# Substitutions in a helical minibinder against glutaredoxin

Target, a glutaredoxin from Erythrobacteraceae: MSKPVRTYRMVDLDESLARIEFAITVYTVPHCGKCDRVVSHLAETDLGLSFHLFRCLMDKRDAGQMFKKLGSLDLPIVSLHANGKLVHISPYGEGHKLFQALELIQKERVADFT

Starting minibinder, 76 residues: NLIESMDLSEEEKDKLLDEEYDDLEEKLKAQAKRLYEKYKDFKDPKERDFQIRQRTELLKDAQEDIRERRAARKAV

Modelled complex:
Amino acid sequence: MSKPVRTYRMVDLDESLARIEFAITVYTVPHCGKCDRVVSHLAETDLGLSFHLFRCLMDKRDAGQMFKKLGSLDLPIVSLHANGKLVHISPYGEGHKLFQALELIQKERVADFT
Amino acid sequence: NLIESMDLSEEEKDKLLDEEYDDLEEKLKAQAKRLYEKYKDFKDPKERDFQIRQRTELLKDAQEDIRERRAARKAV
């Protein structure tokens, strides 16, 4: 059974992200079945890392910001923040890129112990 | 913004920012042209048409926002 995922407007995300060690955000629009499936999949996935999962509901201005940032609106888009700093962002169709970014963070934490 | 932080004149920064906006416009047009190809193999025709329509409107919304931002920058 998946955990509930809180939905945010893009303007409200920055304050929530600032206090979270690791956050994954799924950028969505209304009536996007693929977006729903990706949110559900990530909520059920054990990534070996404690993270918060956010869902962002984008409006018109958010779409412009996202396209300026990424050059794409292939929804859903996923981002990874570490302590409020953007580490990774990509369309989920390139989902191995998100998991590669997570793996890199985990390797850096292990290296700090050695 | 990276261009704004450069050690360049304001005129040089304006030219680079205009080029950035031109590139964004070109990328928007390219993505819009590929929408049908991206969704052509979707099994449900009603859902396919809905997704193409929704994505088209999303790209139009992004284009309008980018153009508004470009115009606001020049007014400053």
């Amino acid at each position: 059974m998946s955990k509930p995922v809180r939905t945010y407007r893009m303007v409200d995300l920055d304050e929530s992200l600032a206090r979270i060690e690791f956050a994954i955000t799924v950028y969505t629009v209304p009536h996007c079945g693929k977006c729903d499936r990706v949110v559900s999949h990530l909520a059920e996935t054990d990534l070996g890392l404690s993270f918060h999962l956010f869902r962002c509901l984008m409006d018109k201005r958010d779409a412009g910001q996202m396209f300026k940032k990424l050059g794409s609106l292939d929804l859903p888009i996923v981002s990874l923040h570490a302590n409020g700093k953007l580490v990774h962002i990509s369309p989920y169709g390139e989902g191995h890129k998100l998991f590669q970014a997570l793996e890199l963070i985990q390797k850096e934490r292990v290296a700090d112990f050695t | 913004n990276l261009i704004e932080s450069m050690d360049l004149s304001e005129e040089e920064k304006d030219k680079l920012l205009d080029e950035e906006y031109d590139d964004l416009e070109e990328k928007l047009k390219a993505q819009a042209k590929r929408l049908y190809e991206k969704y052509k193999d979707f099994k449900d025709p009603k859902e396919r048409d809905f997704q193409i329509r929704q994505r088209t409107e999303l790209l139009k919304d992004a284009q309008e926002d980018i153009r508004e931002r470009r115009a606001a920058r020049k007014a400053v």

The site combined the target's helical stretch from K60 to K68 with loops around P30 and L73. Binder helix 1 laid L24, K27 and L28 against target F67, while its Q31 and K38 made polar contacts with target D74. Helix 2 covered target L73 with L58 and L59. All structures and binding effects here were computed, not measured, and may be mistaken.

Each variant was built from and compared with the current lead, initially the starting design.

## K27F and Q31N

Engineered into the starting design, K27F and Q31N greatly loosened predicted binding. Binder K27 had rested on target F67, and binder Q31 had hydrogen-bonded to target D74 and the L73 backbone. No reliable pose emerged to show what replaced these contacts.

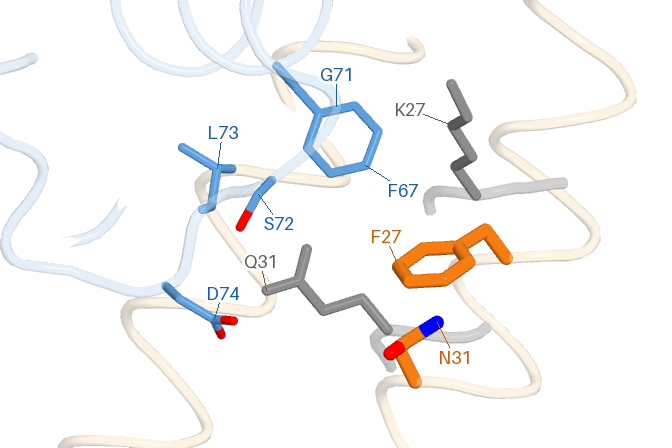
K27F and Q31N laid onto the earlier pose, with old side chains gray, new ones orange, and target residues, including F67, L73 and D74, blue. In every panel, a dashed line is a polar contact in that particular model; some don't hold up in repeat predictions, and the text doesn't count them.

## D61Y and R69E

Introducing D61Y and R69E raised predicted affinity, and both were kept. Binder position 61 stayed against target K60. Binder R69 had only grazed target R61 and Q65, whereas E69 formed a salt bridge with target K68. An acid plausibly suited this basic helix, although the binder lost its salt bridges to K60 and neither substitution was tested alone.

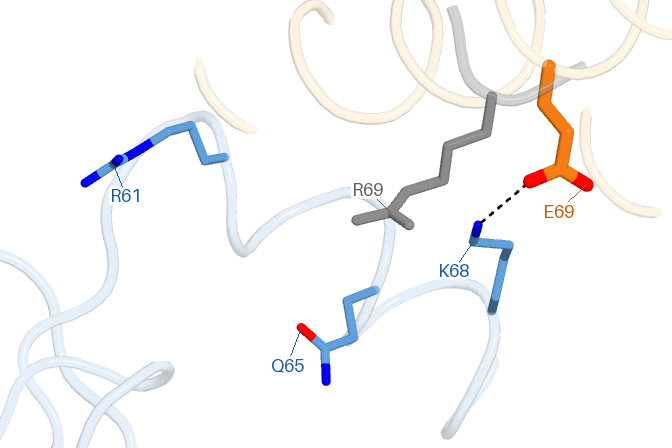
R69E beside target R61, Q65 and K68.

## A62I and I66R

When A62I and I66R entered the current lead, modelled binding was weakened. Binder A62 had sat against target A63; the larger I62 met target K68 instead, while R66 lost the contact I66 had made with that lysine. The pose shifted, perhaps through crowding or charge repulsion.

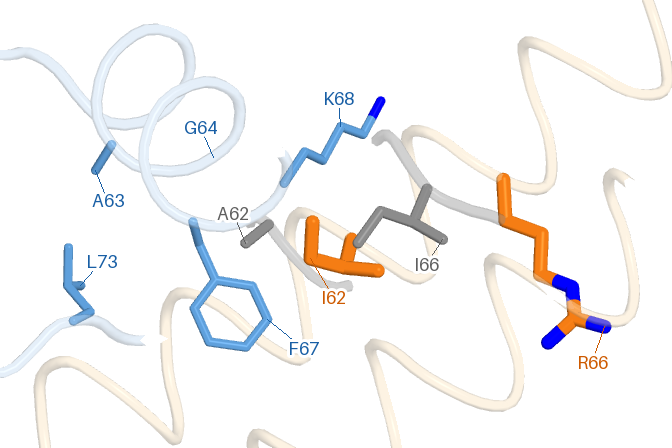
A62I and I66R near target A63, F67 and K68.

## K27W, Q31F and L59I

The K27W, Q31F and L59I substitutions badly hurt predicted binding. In the lead, binder K27 and L59 touched target F67 and L73 respectively, while binder Q31 now only brushed the site. The variant could not be placed reliably, possibly because the new rings were too bulky.

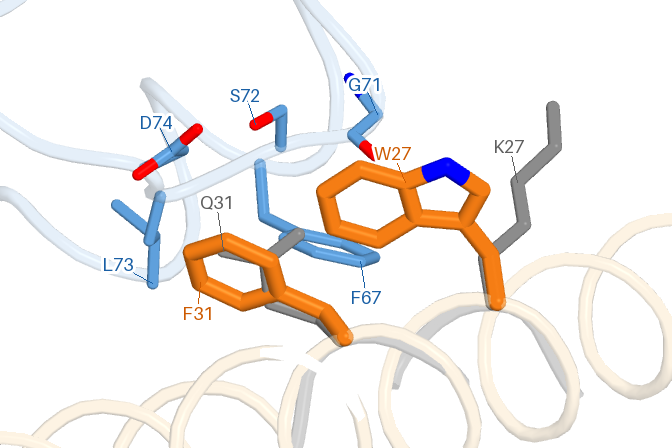
K27W and Q31F on the earlier pose, near target F67, L73 and D74.

## L58Q and L59R

The variant with L58Q and L59R was classed by prediction as strongly affinity-reducing. Both binder leucines had covered target L73, and no dependable pose remained. Polar replacements probably suited this hydrophobic patch poorly.

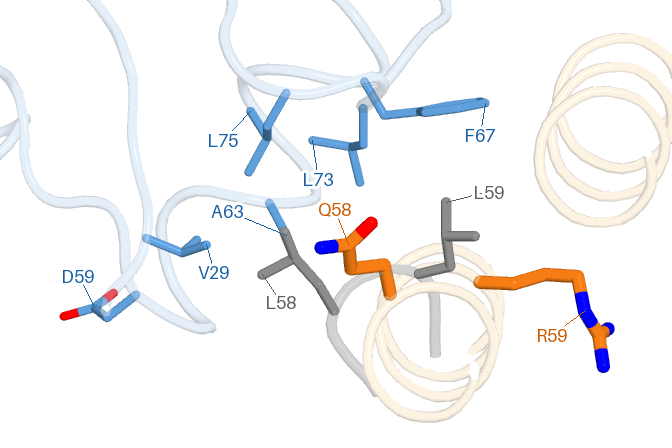
L58Q and L59R on the earlier pose, near target A63, L73 and L75.

## Y61L and I66A

Built into the current lead, Y61L and I66A sharply loosened computed binding. Binder Y61 had leaned on target K60, and binder I66 on target K68. Smaller side chains may have covered the lysines' hydrocarbon stems less well, but the new arrangement was uncertain.

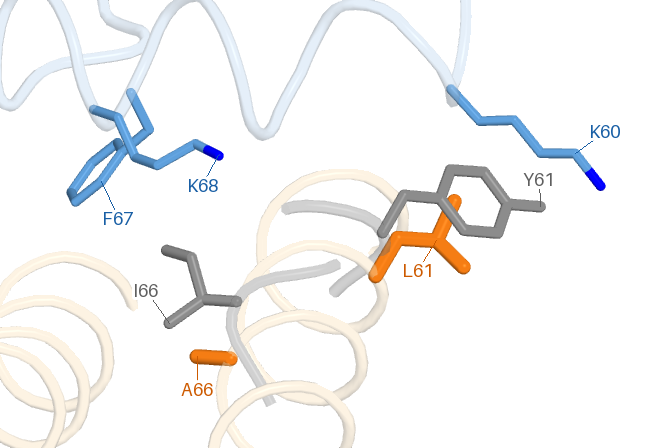
Y61L and I66A on the earlier pose, near target K60, F67 and K68.

## L28Q, Q31K and R55K

Introducing L28Q, Q31K and R55K lowered predicted affinity greatly. Binder Q31 and R55 had made only glancing contacts, whereas L28 had packed against target F67. Losing that leucine was a plausible cause, though there was no trustworthy pose to confirm it.

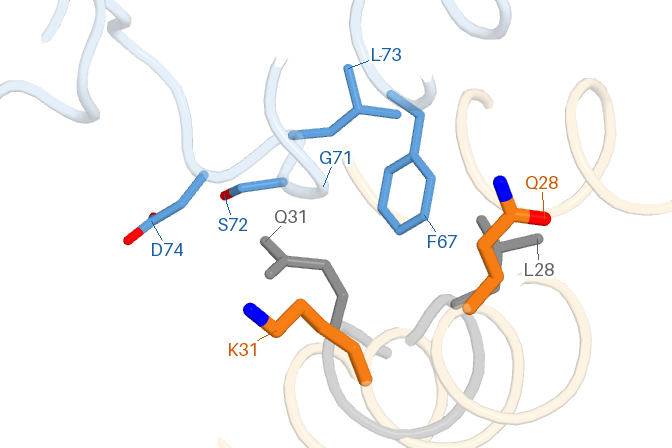
L28Q and Q31K on the earlier pose, near target F67, G71 and D74.

## L24E, L28K and E69M

With L24E, L28K and E69M in the current lead, modelled binding was severely weakened. Charges replaced the binder leucines on target F67, and methionine could not keep the salt bridge to target K68. Either loss might explain why the model settled on no clear pose.

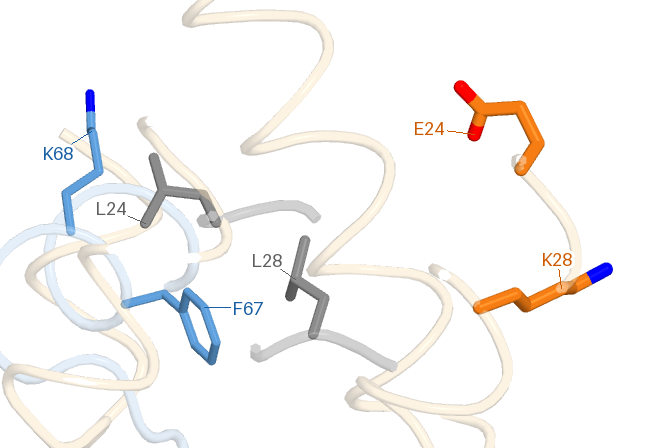
L24E and L28K on the earlier pose, near target F67 and K68.

## L28I, K38Y and L59Q

The combination of L28I, K38Y and L59Q hurt predicted binding greatly. Binder L28 had touched target F67, binder K38 had paired with target D74, and binder L59 had covered target L73. The pose became uncertain; the lost charge and the polar glutamine seemed likelier causes than the conservative isoleucine.

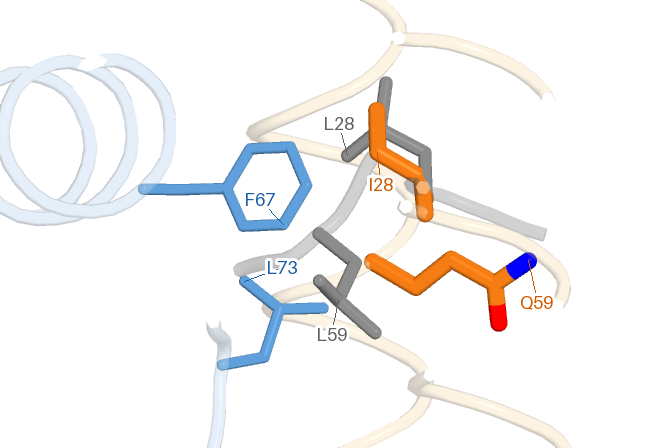
L28I and L59Q beside target F67 and L73.

## L28I, Q31N and F42Y

The variant with L28I, Q31N and F42Y was predicted to be affinity-enhancing and became the current lead. Binder I28 stayed on target F67, and the shorter N31 joined it while hydrogen-bonding to the target's G71 backbone. Binder position 42 had no steady contact before or after, but Y39 gained a hydrogen bond to target D74. L28I and Q31N had each appeared in a poor variant, so a failed combination did not condemn all its parts.

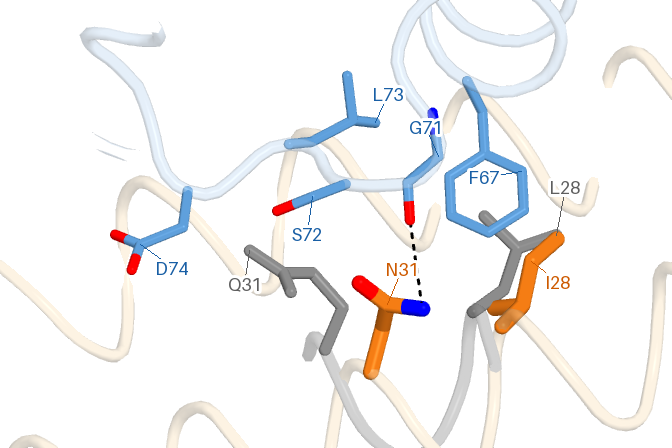
L28I and Q31N near target F67, G71 and D74.

## L24Y, N31R and L59V

Engineered into the current lead, L24Y, N31R and L59V greatly loosened predicted binding. Binder L24 had touched target K68, binder N31 had bonded to target G71, and binder L59 had spanned target F67 and L73. Altered side-chain sizes may have spoiled this fit; no credible pose resulted.

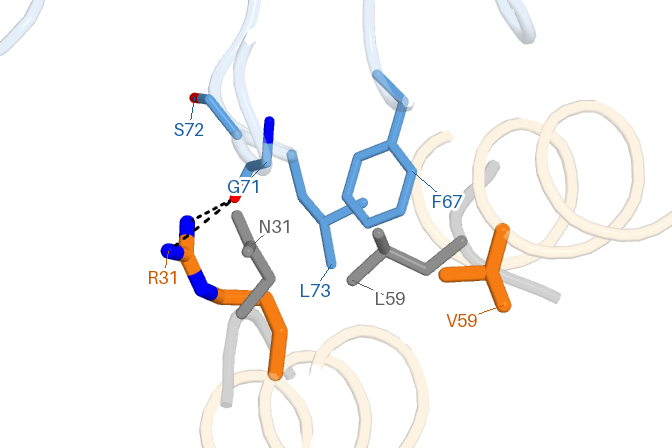
N31R and L59V near target F67, G71 and L73.

## I28F, Q51N and E69D

Introducing I28F, Q51N and E69D lowered computed affinity. Binder F28 and D69 preserved the contacts with target F67 and K68, and binder N51 newly grazed target H31. These contacts did not explain the decline. Elsewhere, target D74 exchanged its hydrogen bond with binder Y39 for a salt bridge with binder R34.

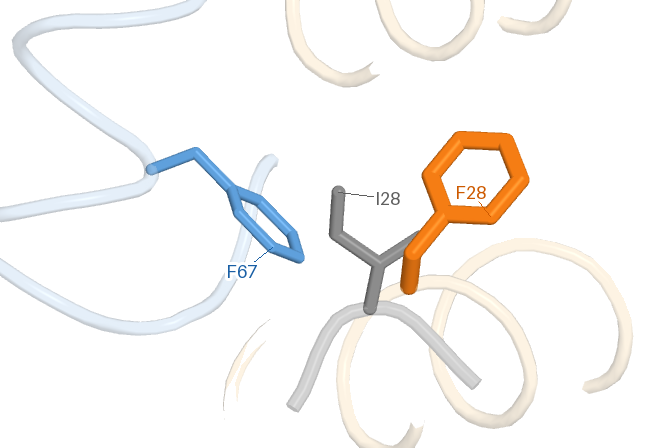
I28F beside target F67.

## A32L, R55E and I66F

When A32L, R55E and I66F were introduced, predicted binding improved, and all were carried forward. Binder I66 had by now lost steady contact; F66 lay across target G64, F67 and K68, plausibly using the room beside the glycine. R55E relieved a like-charge approach to target K34 but turned a salt bridge with target D74 into a like-charge pairing. Binder position 32 stayed out of steady contact.

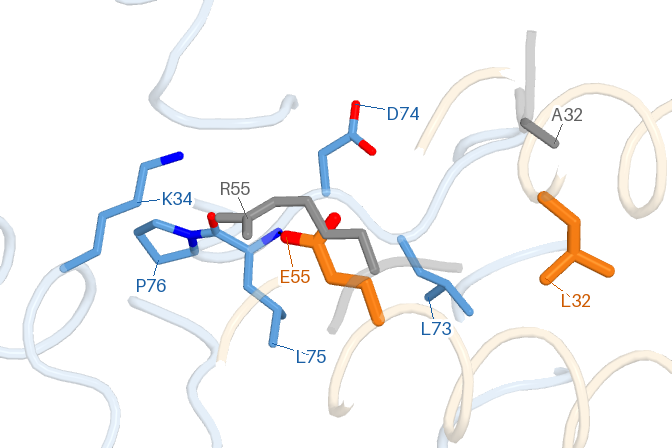
A32L and R55E with target K34, D74 and L75.

## Q51E, F66T and E69D

The Q51E, F66T and E69D substitutions severely hurt modelled binding. Binder Q51 had touched target K34, while binder F66 and E69 had engaged the target helix around K68. Removing the ring may have mattered, but no firm pose emerged, and E69D had also featured in an earlier decline.

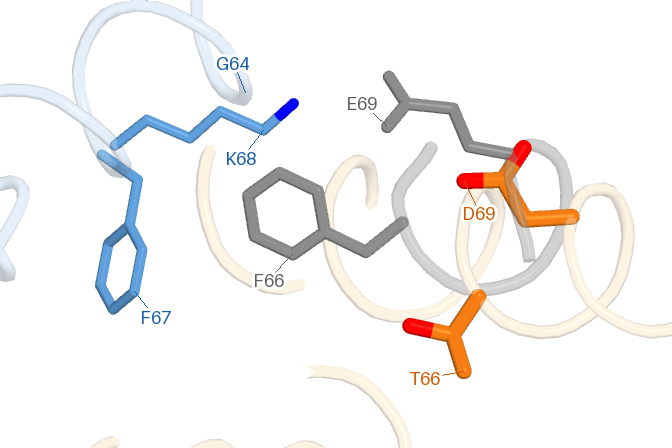
F66T and E69D on the earlier pose, near target G64, F67 and K68.

## L2E and L35V

The variant with L2E and L35V was computed to be affinity-enhancing and was adopted. Neither binder position held a steady target contact before or after, so the effect was presumably indirect. Binder Y39 regained its hydrogen bond to target D74, absent in the previous lead, as binder R34 lost its salt bridge there.

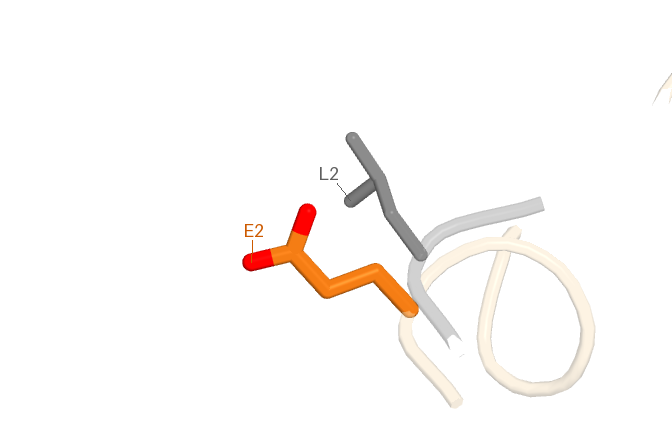
L2E, with no target residue close enough to be drawn.

## K27N and L58P

Placed in the current lead, K27N and L58P loosened predicted binding. Binder N27 still met target F67. Binder P58 kept the leucine's contacts with target L73 and L75 but lost those with K60 and A63. The pose shifted, perhaps because proline disturbed helix 2, and binder K38 parted from target D74.

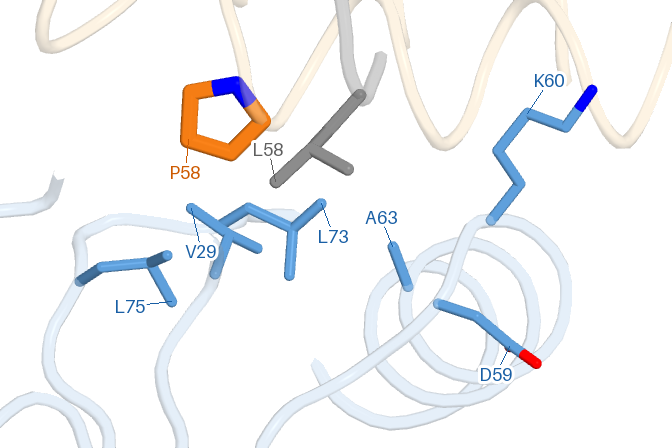
L58P near target K60, A63, L73 and L75.

## I28K, N31H and F66L

Introducing I28K, N31H and F66L lowered expected affinity sharply. All the replaced binder residues had touched target F67, and no convincing pose remained. A charge beside that ring, an altered partner for target G71 and reduced packing could each have contributed.

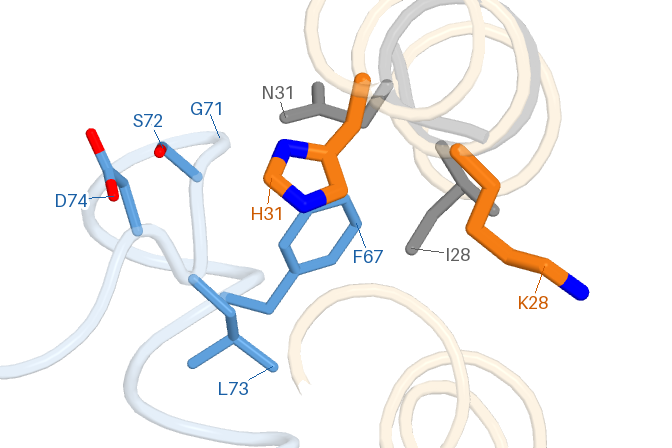
I28K and N31H near target F67, G71 and L73.

## E10P, E25D and Q63R

When E10P, E25D and Q63R were added, predicted binding was greatly weakened. None of these binder positions steadily touched the target before or after, yet binder K38 and Y39 lost hold of target D74. Direct contacts offered no cause; proline and aspartate, both poor helix formers, may have unsettled helix 1.

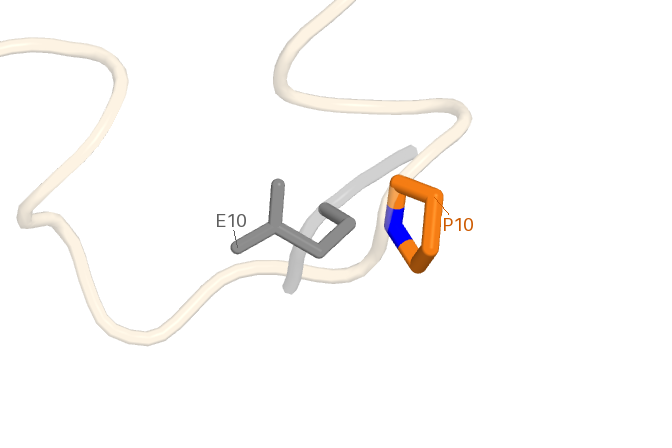
E10P, with the old binder laid onto the new pose and no target residue close enough to be drawn.

## The resulting design

The best design carried L2E, L28I, Q31N, A32L, L35V, F42Y, R55E, D61Y, I66F and R69E. It was predicted to bind far better than the start, through a confidently modelled interface.

Final sequence: NEIESMDLSEEEKDKLLDEEYDDLEEKIKANLKRVYEKYKDYKDPKERDFQIRQETELLKYAQEDFREERAARKAV

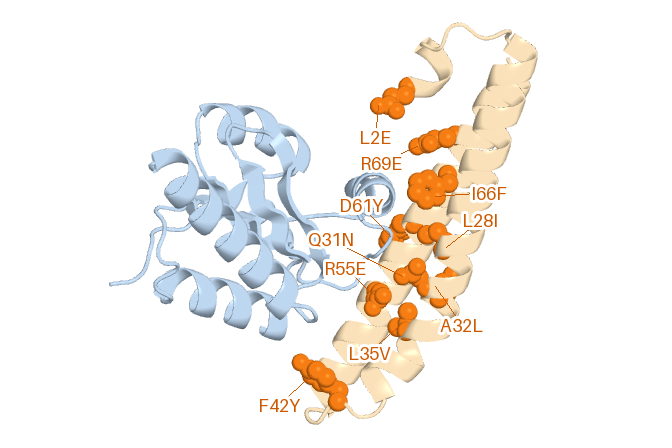
The whole final complex, with the target pale blue, the binder pale orange, and side chains that differ from the start as orange spheres.

## What the target asked of a binder

The predictions favored hydrophobic cover for target F67 and L73: leucine at binder positions 24, 58 and 59, isoleucine or leucine at 28, and phenylalanine at 66. Nearby, the binder's K27 lay against target F67, its Y61 against target K60, and its small A62 against target A63. Around this core they favored matched polar partners, with binder N31 bonding to the target's G71 backbone, binder K38 and Y39 holding target D74, and binder E69 pairing with target K68.

They disfavored variants with polar or charged residues in the hydrophobic positions, smaller side chains at 66, long or bulky ones at 31, or proline in a helix. Because substitutions always came in groups, these preferences were inferences from combinations, and even positions away from the interface could shift predicted binding.